# Substitutions in a nanobody against an M10 metallopeptidase C-terminal domain

The target is the M10 family metallopeptidase C-terminal domain-containing protein from unclassified Arsenophonus.

Target sequence: MRTGPVERNIFVYLSFEDSKSSAPDRIMDFQTGEDKIDLSCLNKILYDNYSGQHILNFVNDFDRKPGEMKIIYDPVSHWSRLLINTNNDDISDFAIDIYGYVNKFTDFILNQ

Starting nanobody, the first working design: QVQLQESGGGLVQAGGSLRVSCAASGRTSGILDMAWFRQAPGKEREFLAAMDSDGYTDYGDSVRGRFTISRDYAKNSVDLQLDGLRPEDTAVYYCAALVQAETPTAGGFFIYWGQGTQVTVSS

In silico complex, binder last:
Amino acid sequence: MRTGPVERNIFVYLSFEDSKSSAPDRIMDFQTGEDKIDLSCLNKILYDNYSGQHILNFVNDFDRKPGEMKIIYDPVSHWSRLLINTNNDDISDFAIDIYGYVNKFTDFILNQ
Amino acid sequence: QVQLQESGGGLVQAGGSLRVSCAASGRTSGILDMAWFRQAPGKEREFLAAMDSDGYTDYGDSVRGRFTISRDYAKNSVDLQLDGLRPEDTAVYYCAALVQAETPTAGGFFIYWGQGTQVTVSS
Repeated sequence: MRTGPVERNIFVYLSFEDSKSSAPDRIMDFQTGEDKIDLSCLNKILYDNYSGQHILNFVNDFDRKPGEMKIIYDPVSHWSRLLINTNNDDISDFAIDIYGYVNKFTDFILNQ
Repeated sequence: QVQLQESGGGLVQAGGSLRVSCAASGRTSGILDMAWFRQAPGKEREFLAAMDSDGYTDYGDSVRGRFTISRDYAKNSVDLQLDGLRPEDTAVYYCAALVQAETPTAGGFFIYWGQGTQVTVSS
């Protein structure tokens, strides 16, 4: 829990190798509404890799499409897990563990 | 396409209450989250509350404990109960919906906005 002046952090991911689901990065004190997760580089990589046919998008359930993204918040533990599917299966290759709730309306940067 | 229509704004005295409502129409099956924002003249748009498809709610710090979001999934509507209103709550209140794209090439996810409803709190 933070006290005093709030620092606004931008957590930037430049490559899908930055936070593989086998060893996800952990953000320990995410400030909902203040901090941002910058996925714009990943979005560009996905766009380029699939000739503009796939970009990041939120889904309720994975349906074997590259770019599918979901975030799961556990209110008991207060941990969120962001999952991104980078290929044509239901298994996400990219994950971030985040202590705190992440607001889908305010806390992501998907485009420059 | 999703269309959002807010209602329930108006003039109220400080300490009073209002309920603002938002009805969604169009491709409502793709709606994931619904939210309320507000914007006062000369200020940036401020997040107030959101509810996801599982019923989880989040509130902005300035309104936590005073405002209550509720959602009717069958009617595709979201309400915000505004209690303990203060003159600084005066703003245009906007409904927002986060909608899953039908195709990945359609520009990712969409946030649709209503036209807003004016809430004015007099001292």

Residues are numbered sequentially along each chain as shown. The structures and the changes in binding reported here are both a computational model's predictions; neither has been observed in an experiment.

## CDR1, CDR2 and CDR3 around the target's Phe105

The first variant combines A35Y, Y56F and L98T. In the starting nanobody, Ala35 in CDR1 lies against the target's Phe105. Tyr56 in CDR2 contacts the target's Tyr73 and Tyr101, and Leu98 in CDR3 sits among Phe58, Lys104 and Phe105 of the target. With A35Y, Y56F and L98T in place, the target is predicted to be engaged far worse than by the working design, which stays unchanged. The model finds no reliable placement for this variant, so its new contacts cannot be read. Threonine is smaller and more polar than leucine, which may suit the Phe58 and Phe105 surroundings poorly, but the three effects cannot be separated.

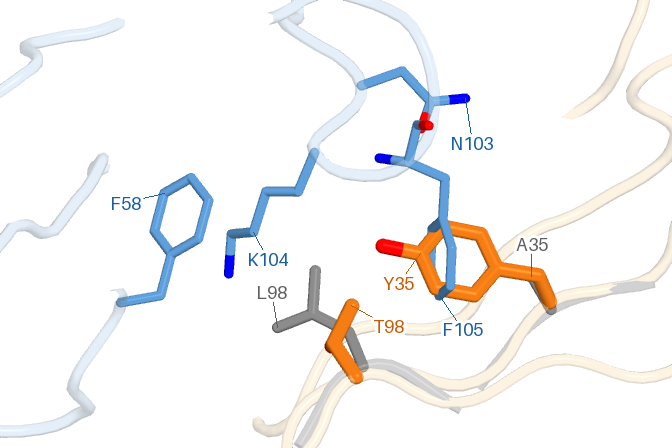
L98T and A35Y near the target's Phe58, Asn103, Lys104 and Phe105 (blue), with old side chains in gray and new ones in orange, the variant being laid onto the earlier design's pose. The close-ups each come from a single predicted structure, whose polar contacts are dashed; the text follows the consensus of the predictions, so the two can differ.

## CDR2 facing the target's Tyr101

The next variant carries T57A and D58N, both in CDR2. Thr57 has no steady contact with the target, while Asp58 packs against the target's Tyr101. The model says that T57A and D58N together strengthen the interface with the target, a plain predicted gain, and both are carried into the working design. Asn58 still packs against Tyr101, and Ala57 remains without a steady contact. Ala50 nearby loses its packing on the target's Phe105. The contacts therefore do not explain the gain; removing the negative charge at position 58 while keeping a similar size may contribute.

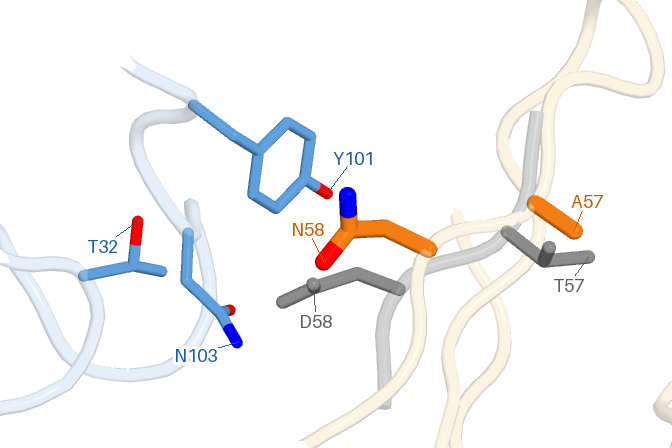
D58N and T57A, with the target's Thr32, Tyr101 and Asn103.

Y56S and T105S are then tried together. In the working design, Tyr56 touches the target's Tyr73, Pro75 and Tyr101, and the binder's Thr105, in CDR3, packs on the target's Gln53. Probably, Y56S and T105S leave the binder holding the target about as tightly as before, and the working design is kept as it was. Ser56 makes no steady contact, and Ser105 only grazes the target's Gly52. Pro104 also gives up its contact with the target's His54. Meanwhile, the binder's Phe47 reaches Tyr101 and Asn58 reaches Tyr73, which may offset the losses.

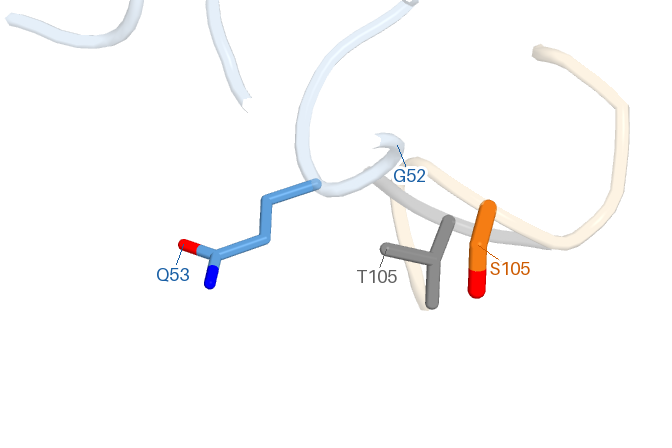
T105S in CDR3, with the target's Gly52 and Gln53.

## CDR1 beside the target's Lys104 and Phe105

A35L is paired with G108R. Ala35 is the small CDR1 residue against the target's Phe105; Gly108, in CDR3, lightly touches the target's Ile55, Leu56 and Asn57. Applied to this binder, A35L with G108R is predicted to be strongly detrimental to binding the target, and neither is kept. No dependable pose emerges from which to read new contacts. Both substitutions add considerable bulk where the working design has very small residues, so crowding is a possible reason, though the pair does not show which position matters more.

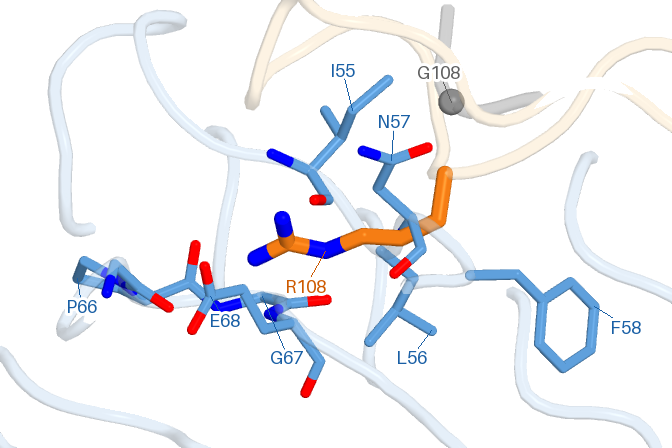
G108R near the target's Ile55, Leu56, Asn57, Phe58, Lys65, Pro66, Gly67 and Glu68, with the variant laid onto the earlier design's pose.

D33W is made alone. Asp33, in CDR1, forms a salt bridge with the target's Lys104 and packs on Phe105. When D33W is introduced into the working design, predicted binding to the target is greatly weakened, and Asp33 stays. The model gives no trustworthy placement for Trp33. Tryptophan has no negative charge with which to pair with Lys104, so loss of the salt bridge is a likely part of the reason.

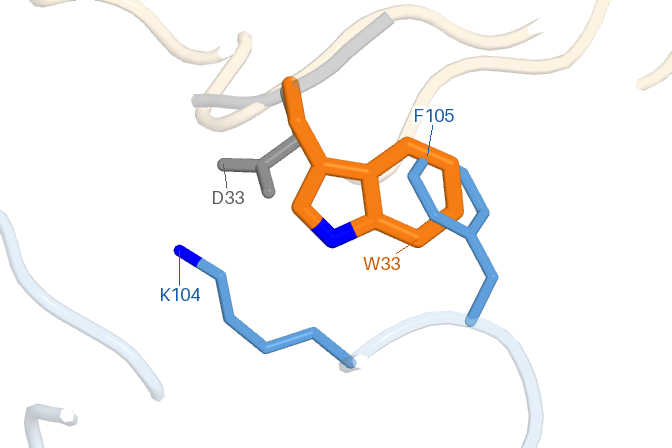
D33W beside the target's Lys104 and Phe105, with the variant laid onto the earlier design's pose.

D33R comes together with T105H. Asp33 has the same salt bridge and Phe105 contact as before, and the binder's Thr105 packs on the target's Gln53. With D33R and T105H in place, the target is predicted to be engaged far worse than by the working design, which is retained. Again, the new contacts cannot be read with confidence. Arginine would set a positive charge near the positively charged Lys104, a plausible source of repulsion, but the contribution of T105H remains unknown.

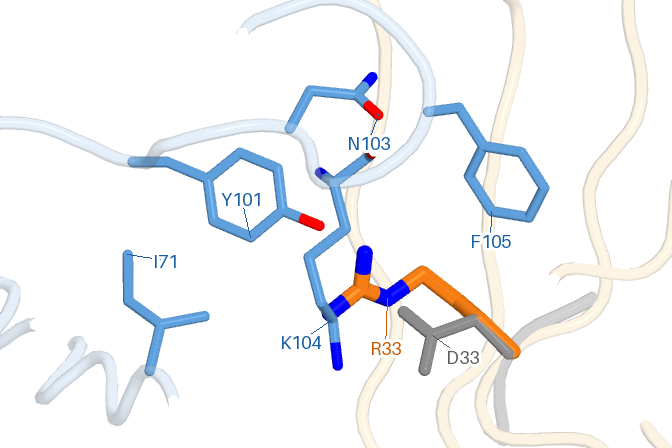
D33R near the target's Ile71, Tyr101, Asn103, Lys104 and Phe105, with the variant laid onto the earlier design's pose.

## CDR1 and CDR3 against the target's Phe58

L32N, L98S and A101V are introduced together. Leu32, in CDR1, packs on the target's Phe58 and Asn60. Leu98 contacts Phe58, Lys104 and Phe105, while Ala101, in CDR3, lightly touches Asn57. The model says that L32N, L98S and A101V markedly weaken the interface with the target, so none enters the working design. The arrangement of the new side chains is too uncertain to interpret. Two leucines beside aromatic target residues become polar, which may cost hydrophobic packing; A101V is not tested separately.

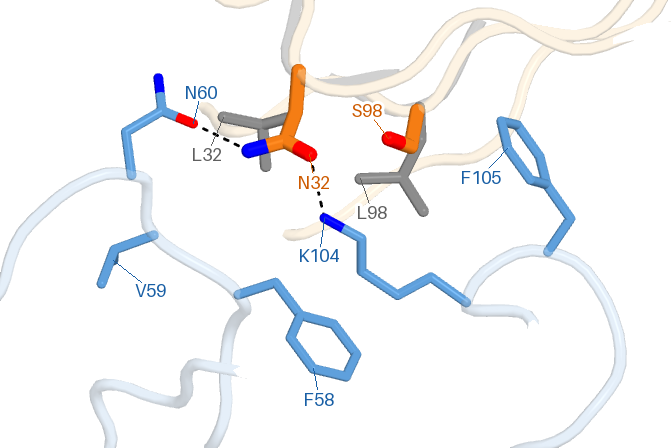
L32N and L98S, with the target's Phe58, Val59, Asn60, Lys104 and Phe105.

L98N then changes position 98 alone. Leu98 again spans the target's Phe58, Lys104 and Phe105. Probably, L98N leaves the binder binding the target much less tightly, and leucine remains in the working design. No new contact of Asn98 can be assigned reliably. Because nothing else changes, the predicted loss belongs to this substitution. Asparagine's polar side chain is likely a poorer partner than leucine for the two phenylalanines.

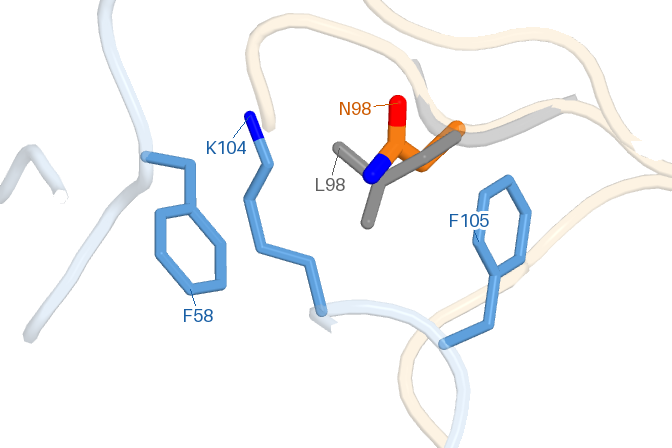
L98N beside the target's Phe58, Lys104 and Phe105, with the variant laid onto the earlier design's pose.

## CDR2 and CDR3 near the target's Tyr101 and Ile55

A50I is a single substitution in CDR2. Ala50 makes only a light contact with the target's Phe105. Applied to this binder, A50I is predicted to be beneficial for binding the target, a plain improvement, and Ile50 joins the working design. It packs on both Tyr101 and Phe105. Asp33 also packs on Lys104, and Asp52 hydrogen-bonds to Tyr101, although Tyr56 gives up its own contact with that tyrosine. The larger hydrophobic side chain probably helps by covering more of the two aromatic target residues.

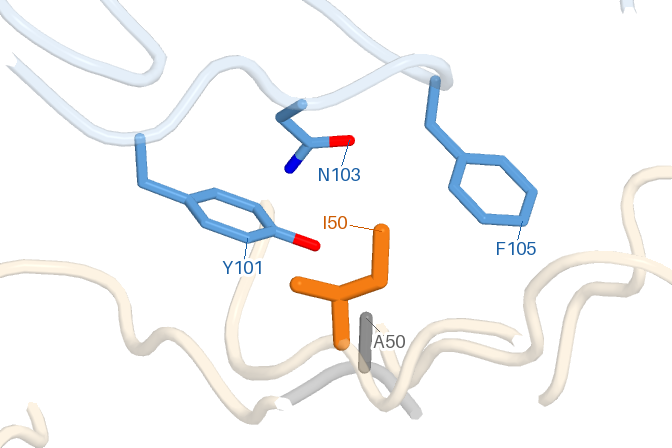
A50I, with the target's Tyr101, Asn103 and Phe105.

A97W and I111F are paired in CDR3. Ala97 lightly touches the target's Phe105, and Ile111 packs on the same residue. When A97W and I111F are introduced into the working design, predicted binding to the target is greatly weakened; both are left out. Trp97 still makes a light contact with Phe105, and Phe111 still packs on it. These contacts do not account for the loss. The added aromatic bulk may fit poorly, but the pair does not reveal which substitution is responsible.

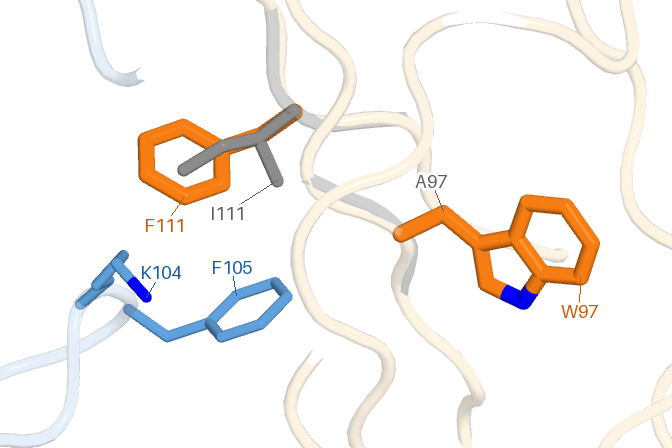
I111F and A97W near the target's Lys104 and Phe105.

The next variant joins A106K, G107I and F110Y, all in CDR3. Ala106 and the binder's Phe110 have no steady target contact, while Gly107 lightly touches the target's Ile55. With A106K, G107I and F110Y in place, the target is predicted to be engaged better than by the working design, a plain gain, and all three are carried forward. Lys106 now brushes Ile55, Ile107 keeps its light contact there, and Tyr110 still has no steady contact. Pro104 gains packing on the target's Asn57. These modest changes do not clearly explain the gain, which belongs to the group.

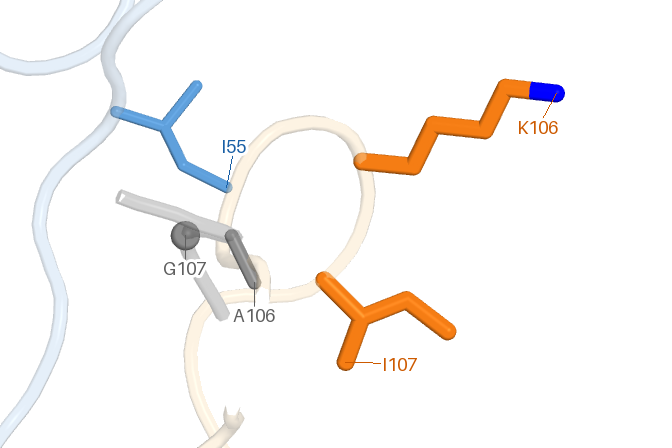
G107I and A106K at the target's Ile55, with the old binder laid onto the new pose.

## CDR2 and CDR3 across the target's Tyr73, Phe58 and Leu110

D54L, Y56L and L98Y are made together. Asp54 lightly touches the target's Ile71, Tyr56 packs on Tyr73 and Pro75, and Leu98 packs on Lys104 and Phe105. The model says that D54L, Y56L and L98Y weaken the interface with the target, a plain predicted loss, and the working design is unchanged. Leu54 loses steady contact, and Leu56 only skims Tyr73 and Pro75. Tyr98 reaches Phe58 as well as Lys104 and Phe105, and the backbones of Pro104 and the target's Ile55 form a hydrogen bond. The Asp52 hydrogen bond to Tyr101 disappears. Weaker CDR2 contacts may outweigh the gains in CDR3.

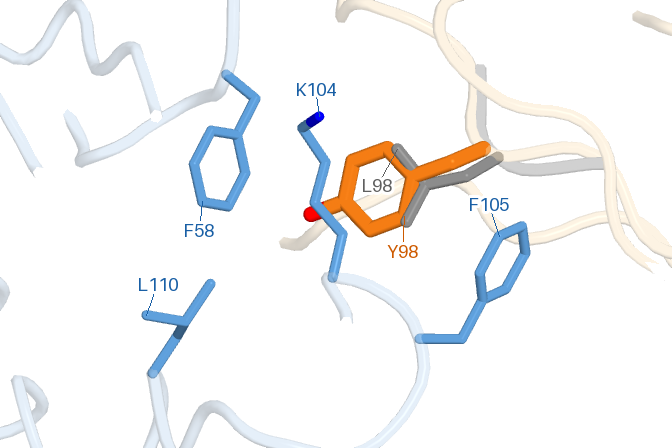
L98Y, with the target's Phe58, Lys104, Phe105 and Leu110.

Y56W, G108F and F109R form the next set. Tyr56 packs on the target's Tyr73 and Pro75; Gly108 lightly touches Ile55, Leu56, Asn57 and Phe58; and Phe109 packs on Phe58 and Leu110. Probably, Y56W, G108F and F109R leave the binder binding the target much less tightly, and none is adopted. The model cannot place the variant securely. F109R puts a charged side chain where an aromatic one met hydrophobic residues, a likely but unisolated cause.

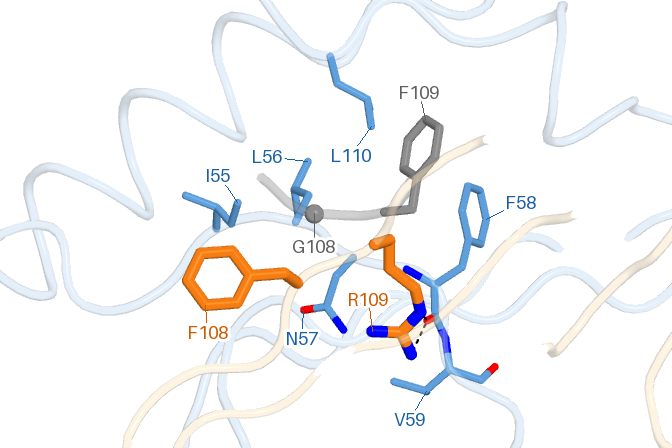
F109R and G108F near the target's Ile55, Leu56, Asn57, Phe58, Val59 and Leu110.

K106I is combined with G108W. Lys106 brushes the target's Ile55, and Gly108 has its light contacts with Ile55, Leu56, Asn57 and Phe58. Applied to this binder, K106I with G108W is predicted to be strongly detrimental to binding the target, so Lys106 and Gly108 stay. Ile106 still brushes Ile55, but Trp108 packs instead on the target's Leu110 and Asn111. Tryptophan's bulk may disturb the local fit, although the pair leaves the blame unsettled.

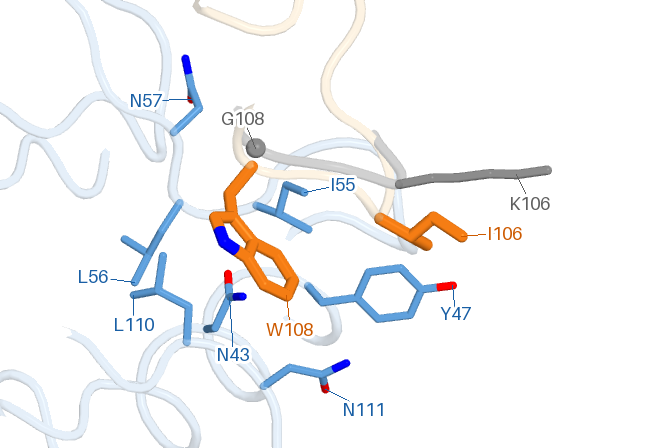
G108W and K106I, with the target's Asn43, Tyr47, Ile55, Leu56, Asn57, Leu110 and Asn111.

## CDR1, CDR2 and CDR3 around the aromatic centre

I50A is made alone, returning position 50 to its starting residue. Ile50 packs on the target's Tyr101 and Phe105. When I50A is introduced into the working design, predicted binding to the target is greatly weakened, and isoleucine is kept. Ala50 only lightly touches the same two residues, and the Asp52 hydrogen bond to Tyr101 is lost. The smaller side chain likely gives up useful hydrophobic contact.

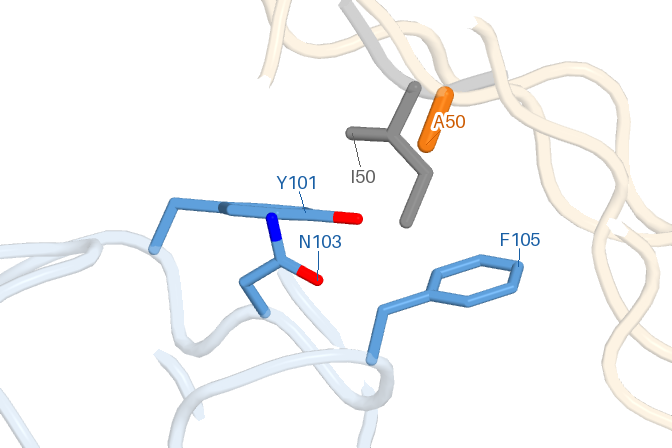
I50A, with the target's Tyr101, Asn103 and Phe105.

L32Q, D33W and Q100S are tried together. Leu32 packs on the target's Phe58 and Asn60, Asp33 holds its salt bridge with Lys104 and packs on Phe105, and Gln100, in CDR3, packs on Val59. With L32Q, D33W and Q100S in place, the target is predicted to be engaged far worse than by the working design, which remains as it was. No reliable new contacts are available. Loss of the negative charge at position 33 is again a plausible contributor, but not one this set isolates.

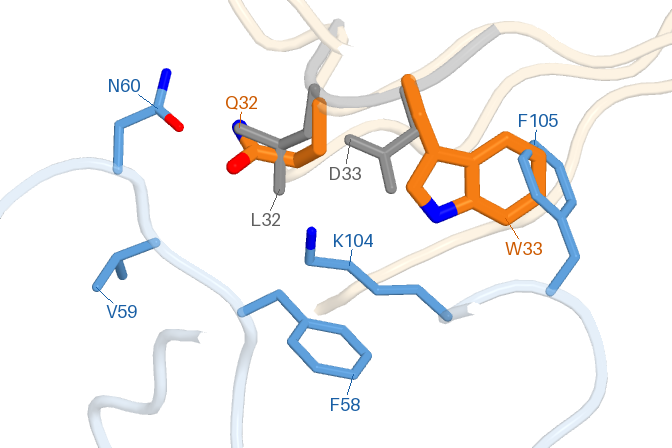
D33W and L32Q near the target's Phe58, Val59, Asn60, Lys104 and Phe105, with the variant laid onto the earlier design's pose.

I111N changes one CDR3 residue. Ile111 packs on the target's Phe105. The model says that I111N greatly weakens the interface with the target, and Ile111 is retained. Asn111 still packs on Phe105. Leu32 gains Val59, Leu98 gains Phe58, and the side chain of Gln100 hydrogen-bonds to the backbone of Asn60, whereas Phe109 loses Phe58. The contact changes alone do not explain so large a loss; a polar side chain may simply be less suitable against Phe105.

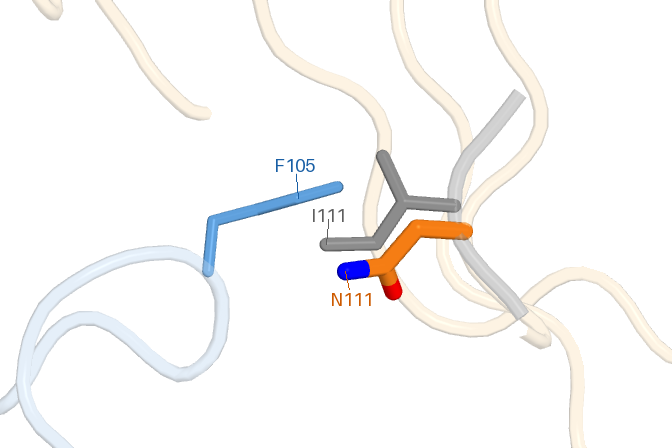
I111N beside the target's Phe105.

## The final design

The best design overall combines A50I, T57A, D58N, A106K, G107I and F110Y. Its predicted binding is far better than that of the starting nanobody, and the model is confident in its interface.

Final nanobody sequence: QVQLQESGGGLVQAGGSLRVSCAASGRTSGILDMAWFRQAPGKEREFLAIMDSDGYANYGDSVRGRFTISRDYAKNSVDLQLDGLRPEDTAVYYCAALVQAETPTKIGFYIYWGQGTQVTVSS

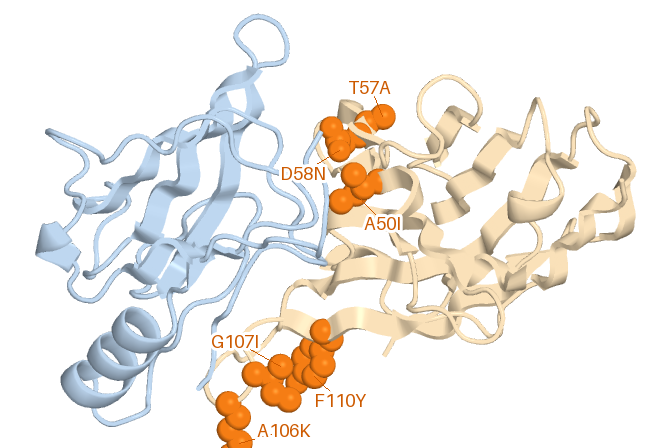
The whole final complex, with the target in pale blue, the binder in pale orange, and the side chains that differ from the start shown as orange spheres.

## What this target wants from a binder

The predictions favor a hydrophobic centre around the target's Phe58, Tyr101 and Phe105, with a negative charge facing Lys104. At position 50, isoleucine is preferred to alanine in both directions of the exchange. Leucine is favored at position 98: asparagine fails alone, and threonine, serine and tyrosine all occur in losing combinations. Isoleucine is favored at 111, where asparagine alone is harmful; phenylalanine's effect there is not isolated.

Asp33 is best kept for its salt bridge, since tryptophan alone is strongly unfavorable and arginine fails in a pair. Leu32, Ala35, Gln100 and Phe109 also touch the target and are sensible to preserve, but their replacements are tested only in combinations. The same caution applies to Gly108, where arginine, phenylalanine and tryptophan all appear in losing sets; large residues there are best avoided.

Elsewhere the evidence is looser. Asn58 is favored together with Ala57, and Lys106, Ile107 and Tyr110 are favored as a group. Tyr56 makes contacts, yet serine there is tolerated alongside T105S, so those contacts may be replaceable. Overall, the predictions favor filling the space near Tyr101 and Phe105 with a moderately sized hydrophobic residue, keeping Asp33, and avoiding polar replacements at Leu98 and Ile111.